Designing a minibinder against a bacterial DUF3870 domain-containing protein

The starting design is a 92-residue helical minibinder that meets a bacterial DUF3870 domain-containing protein through its second and third helices.

Target: MATKRKNPLGGGKMKPAKDVIYVVGHARLPSETTAKQVYEILSLGLALDRETKRILEVSCTTLPPYGNEFIRELLLGKKIDEDFKTIGEEIRSHYICRTRNALLAALEDLLKRLREHEKRT

Starting binder: SAHDFKKLMKRIKDLMKAINSGSLSDIDEIEKGKDKLYDNFDKLSDEFYASLAGSGSGSSSEIEELYILEDQAFDILFDLFILVYDKRLKQQ

Predicted starting complex, target first:
């Protein structure tokens, strides 16, 4: 009687917090309000394995709950640096709304911040 | 304006050509050029959306053209982001 059970973490181990970094990228969403210029900010947050740059968790503001889950499923497990092209193309192909370009811009901003962090360490 | 977006797209394509041909190979200068073009896009996009807020019944065909151009410009800009990132990865 073999019961096939998968560890929720798969073949990998839970990384200690010191091996995980959280990086946030931002992009502005224009407002059409004439009374004042108010910009919404889209923030894309990624928890990354410090060594491999593998995406461990995803969060994004200004998306509905299903939109967040959809983007999370596209990104989880990918390496933010090595897979940047794949991630960008999947977002461009599968996420059809006016916030798509802001999401892509936030992704680029996130990589810039990650790179700045790595130059200091 | 439509002219400014078209001009921006040409500048992005010119930078990509320079990268692909090897006539610009310093990764830090490439990154600076990319950042300047993104800042220019951001400014033009802000101006476009601000103009929508001031227009109660503007021409729908001019507005639609600007939406198309803004989206096209960002699409090409993102291709530049990919090219620059691929270039940096190859140097590591």
């Amino acid at each position: 009687m073999a019961t096939k059970r998968k560890n929720p973490l798969g073949g990998g181990k839970m990384k200690p917090a010191k091996d995980v970094i959280y990086v946030v990228g931002h992009a502005r969403l224009p407002s059409e309000t004439t009374a004042k210029q108010v910009y919404e900010i889209l923030s894309l947050g990624l928890a990354l394995d410090r060594e491999t740059k593998r995406i461990l968790e995803v969060s994004c503001t200004t998306l509905p709950p299903y939109g967040n889950e959809f983007i999370r499923e596209l990104l989880l497990g990918k390496k933010i640096d090595e897979d940047f092209k794949t991630i960008g193309e999947e977002i461009r192909s599968h996420y059809i709304c006016r916030t798509r370009n802001a999401l892509l811009a936030a992704l680029e901003d996130l990589l810039k911040r990650l790179r700045e962090h790595e130059k200091r360490t | 304006s439509a002219h400014d977006f078209k001009k921006l797209m040409k500048r992005i394509k010119d930078l990509m050509k320079a990268i692909n041909s090897g006539s610009l190979s310093d990764i830090d200068e490439i990154e600076k050029g990319k950042d300047k073009l993104y800042d220019n896009f951001d400014k033009l996009s802000d101006e476009f959306y601000a103009s929508l807020a001031g227009s109660g019944s503007g021409s729908s065909s001019e507005i639609e053209e600007l939406y198309i151009l803004e989206d096209q410009a960002f699409d090409i800009l993102f291709d530049l982001f990919i090219l620059v990132y691929d270039k940096r990865l190859k140097q590591q």

Binder helix 2 forms salt bridges with target R28, E108 and K112 and reaches the loop around target P30. Helix 3 lays aromatic side chains against target F84, L104 and L111, and acidic ones beside target R92 and R100. Every structure and effect here is computed, and no binding was measured. Each variant is compared with the parent, the best design so far.

1. With D35E and R88W, is the binder predicted to become less sticky? No, stickier, and this variant becomes the parent. In helix 2, E35 keeps the salt bridge to target K112, though it lies near target E108. In helix 3, W88 rests against target R115 as arginine did, but without the like charge, which may help.

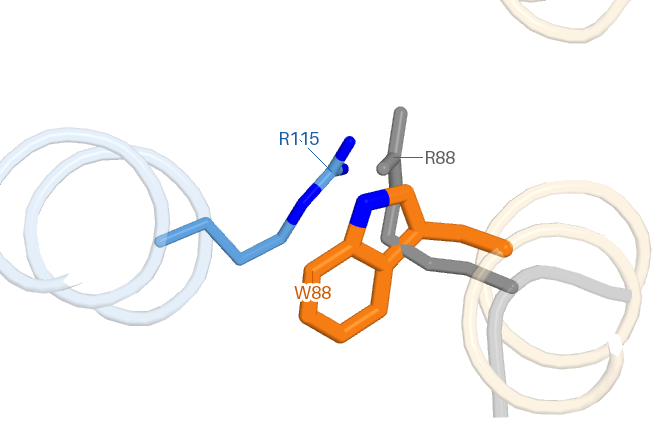
R88W beside target R115, with the old side chain gray, the new one orange and target residues blue. In every panel, a dashed line is a polar contact in that particular model; the description keeps to bonds found in a majority of the models.

2. Do F74M and D86E make the modelled association less stable? No, more stable, and both are kept. In helix 3, M74 touches target N101, L104 and A105 as phenylalanine did, while position 86 makes no lasting contact. Binder F78 gains target L107, so flexible methionine may let its neighbors settle, although other contacts are lost.

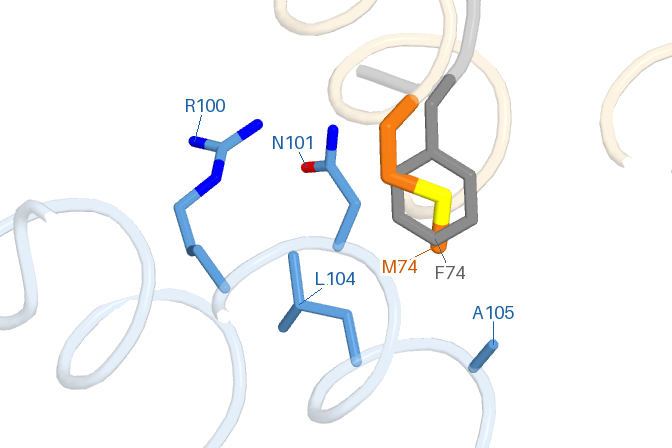
F74M among target R100, N101, L104 and A105.

3. Are Y67E, M74L and F78L predicted to be deleterious? Yes, severely, and the parent stays. The binder can no longer be placed reliably. In the parent's helix 3, Y67 touches target R98, M74 meets L104, and F78 covers F84, G88, L104 and L107. Losing two rings may leave too little nonpolar surface.

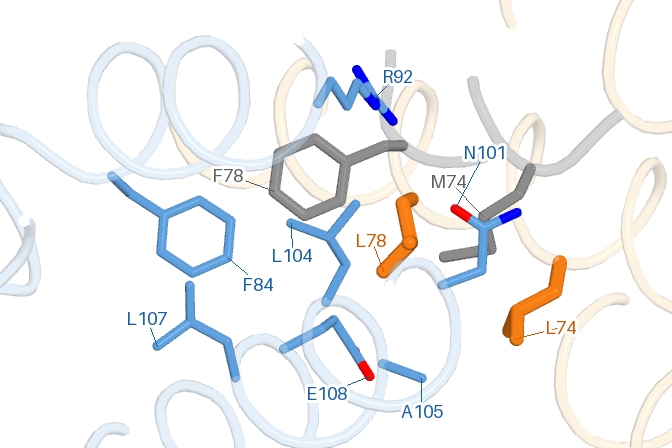
F78L and M74L near target F84, N101, L104 and L107.

4. Is F41M with D75E a predicted upgrade? No, a steep downgrade, leaving the binding position uncertain. The parent's F41, in helix 2, only grazes target N101, while D75, in helix 3, bridges to target R92 and R100. Glutamate's extra length could disturb those pairs, but either substitution may be responsible.

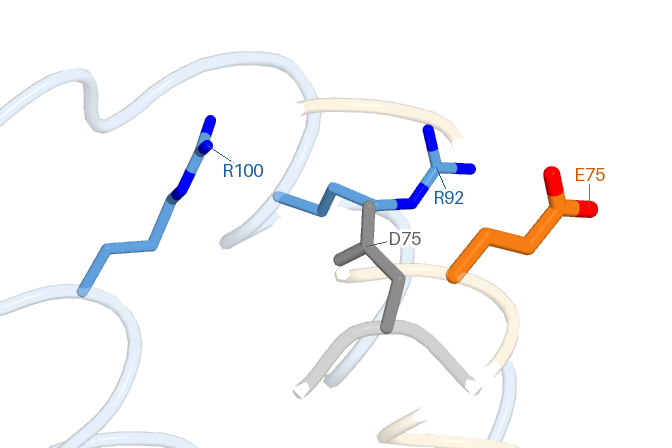
D75E with target R92 and R100.

5. What is the expected effect of Y38K, A53G and I82V? They are expected to enhance binding, giving a new parent. In helix 2, position 38 trades contact with target A105 for a salt bridge to E108. Position 53 trades target T33 and T34 for a backbone-to-backbone hydrogen bond with E32, perhaps because glycine allows a closer approach. V82 keeps target F84 and K85. The credit cannot be divided.

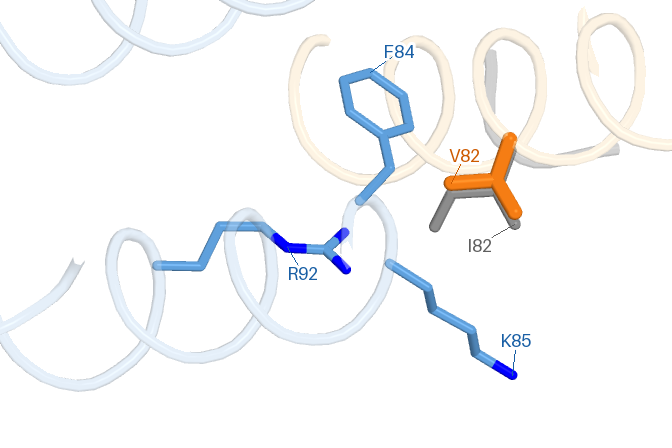
I82V beside target F84, K85 and R92.

6. Do D4A and M9K leave the target bound more firmly in the prediction? No, about as firmly, so neither is kept. Both lie in helix 1 and stay clear of the target before and after, which probably explains the tie.

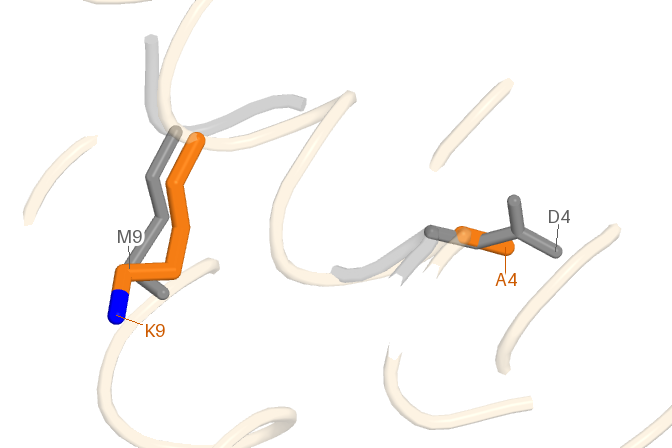
D4A and M9K, with no target residue close enough to draw.

7. With G53A and F78K, is the binder predicted to become less sticky? Yes, far less, and no dependable placement emerges. The parent's G53 hydrogen-bonds to target E32, but earlier designs accommodated alanine there. The likelier cause is lysine bringing a charge to where F78 covered target F84, G88 and L104.

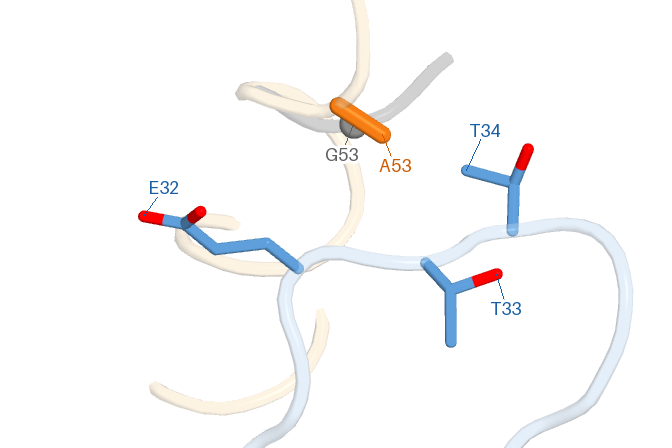
G53A near target E32, T33 and T34, with the variant laid onto the parent's pose.

8. Do E35L, D46N and D75E make the modelled association less stable? Yes, and they are dropped. Neutral L35 and N46, in helix 2, give up salt bridges to target K112 and R28. E75 still touches target R92 but loses R100 despite keeping its charge, and binder D79 loses its bridge to R92. Together, these broken pairs plausibly explain the decline.

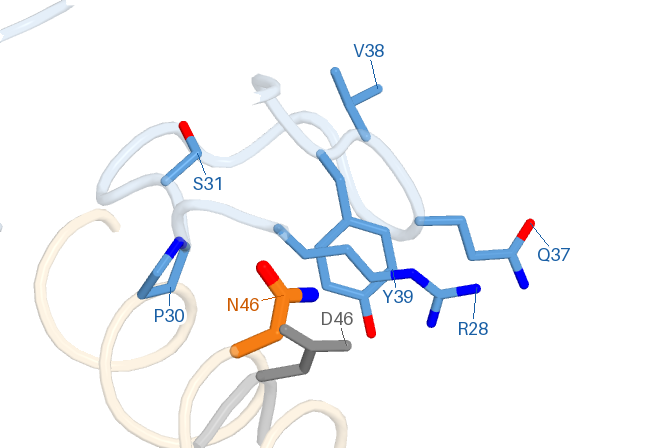
D46N near target R28, Q37 and Y39.

9. Are E31I and Y49L predicted to be deleterious? Yes, strongly, so the parent stands. In helix 2, isoleucine cannot replace the salt bridge from E31 to target R115. L49 touches target P30 and S31, whereas tyrosine spanned P30 and E32. Both the acid and the broad ring may matter.

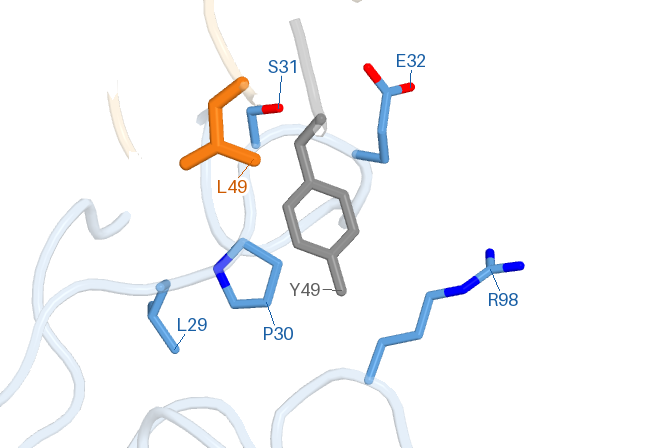
Y49L against target P30, S31 and E32.

10. Is M74W with W88D a predicted upgrade? No, a major downgrade. Yet W74 adds a hydrogen bond to target N101 and contact with A105, and D88 forms salt bridges with target R115 and K119, where tryptophan lay. Binder E31 does lose R115. Perhaps W74 is too bulky, or exposed charge pairs are worth less than a ring against those long side chains.

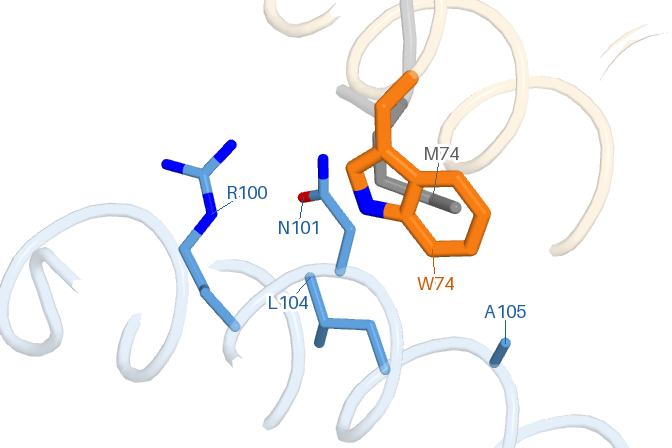
M74W among target R100, N101, L104 and A105.

11. What is the expected effect of F41Y, L52H and W88F? They are expected to diminish binding and are discarded. Y41 replaces nonpolar contact with a hydrogen bond to target N101. However, H52, in helix 2, loses leucine's contact with target E32, and F88 loses target R115 and K119, possibly because its ring is smaller.

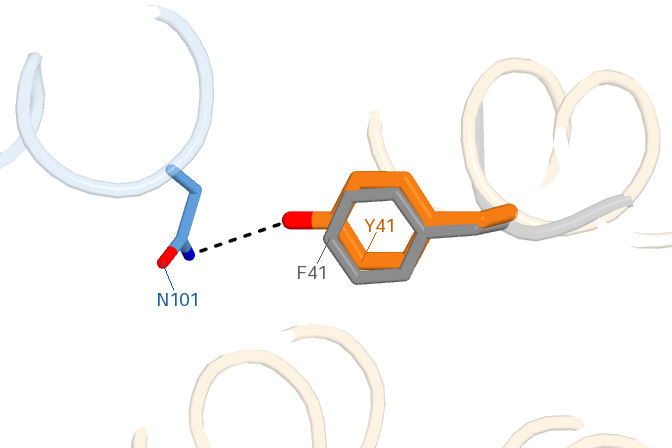
F41Y beside target N101.

12. Do L52Y and M74L leave the target bound more firmly in the prediction? No, much less firmly. Y52 leaves target E32, while L74 touches target N101 and L104 just as methionine did. Binder D46 loses target R28 and binder Y49 loses P30, suggesting that helix 2 shifts. The parent remains.

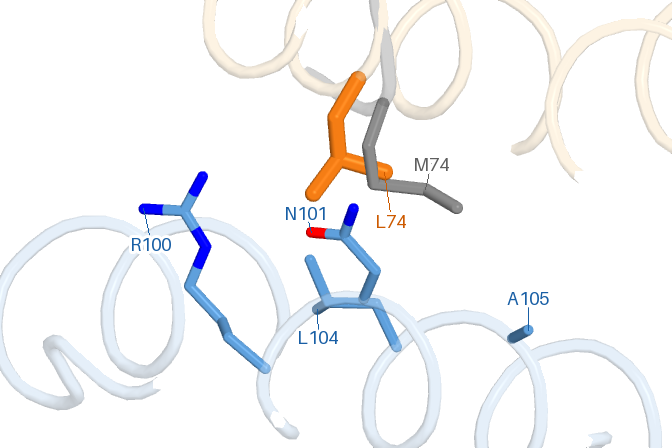
M74L near target R100, N101, L104 and A105.

13. With D46V, G53T and D71H, is the binder predicted to become less sticky? Yes, and none is kept. V46 forfeits the salt bridge to target R28, and T53 only brushes target E32, without glycine's hydrogen bond. In helix 3, H71 keeps a backbone hydrogen bond with target R100 but loses aspartate's salt bridge to it and hydrogen bond to N101. Each loss could contribute.

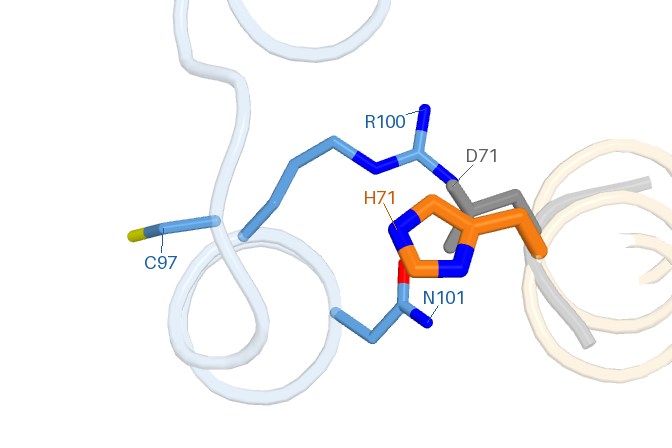
D71H near target C97, R100 and N101.

14. Do E35L and V82L make the modelled association less stable? Yes, far less. L35 again abandons target K112. L82 touches target F84 and K85 as valine did, but binder F81 loses F84. Leucine's shape may fit less well than valine's or isoleucine's, though the contacts hardly explain so large a drop.

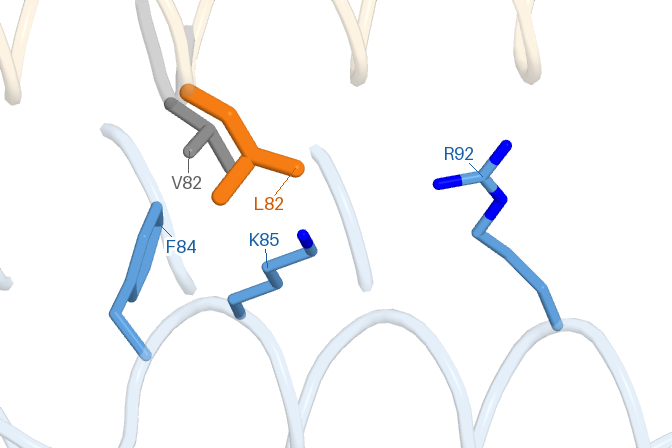
V82L beside target F84, K85 and R92.

15. Are A50S, E70D and Y85L predicted to be deleterious? Yes, severely, with no trustworthy binding position. In the parent, A50 in helix 2 skims target S31, T34 and Q37, and E70 in helix 3 skims N101. Y85 lies against target D81, L111 and R115, making its lost ring the main suspect.

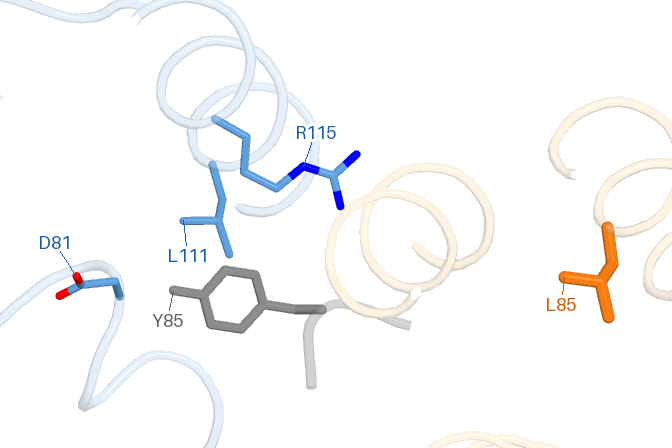
Y85L near target D81, L111 and R115, with the variant laid onto the parent's pose.

16. Is D42N with L52M and D71L a predicted upgrade? No, a downgrade. In helix 2, N42 loses a faint contact with target R28, and M52 loses target E32. L71 still touches target R100 but makes none of aspartate's polar bonds to R100 and N101, which suggests that this site prefers an acid.

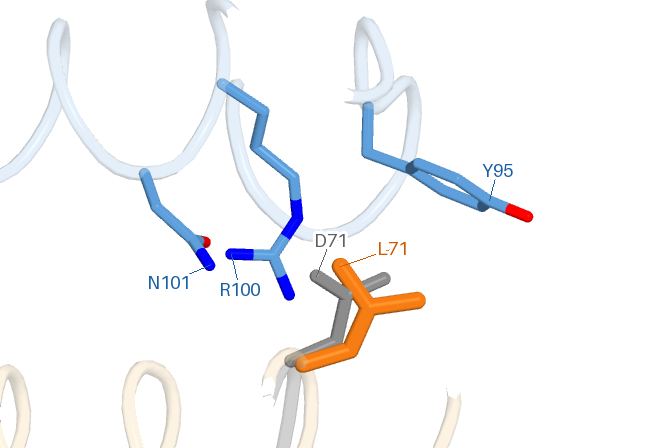
D71L near target Y95, R100 and N101.

The best design is variant 5, which carries D35E, Y38K, A53G, F74M, I82V, D86E and R88W. It is predicted to bind far better than the start, with a confidently modelled interface.

Final binder: SAHDFKKLMKRIKDLMKAINSGSLSDIDEIEKGKEKLKDNFDKLSDEFYASLGGSGSGSSSEIEELYILEDQAMDILFDLFVLVYEKWLKQQ

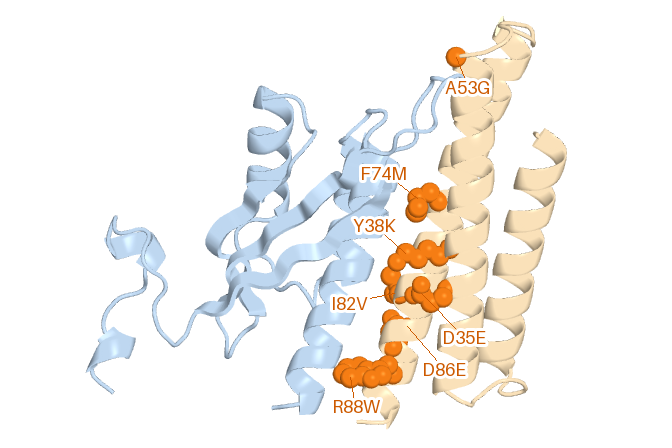
The final complex, with the target pale blue, the binder pale orange and side chains that differ from the start as orange spheres.

What does this target want? Since substitutions came in groups, each preference is an inference. The predictions favor a nonpolar center on binder helix 3: F78 against target F84, G88 and L104, flexible M74 against N101 and L104, compact V82 against F84 and K85, Y85 against L111, and W88 along R115 and K119.

Around that center, they favor complementary charges: binder E31, E35 and D46 for target R115, K112 and R28, binder D71, D75 and D79 for target R100 and R92, and binder K38 for target E108. At the target's P30–E32 loop, they favor binder Y49, L52 and a glycine at 53.

They disfavor neutralizing those acids, lengthening D75, shrinking the interface rings, putting a charge at 78, or placing leucine or tryptophan at 74. New salt bridges and hydrogen bonds do not guarantee better predicted binding, especially when established contacts are lost.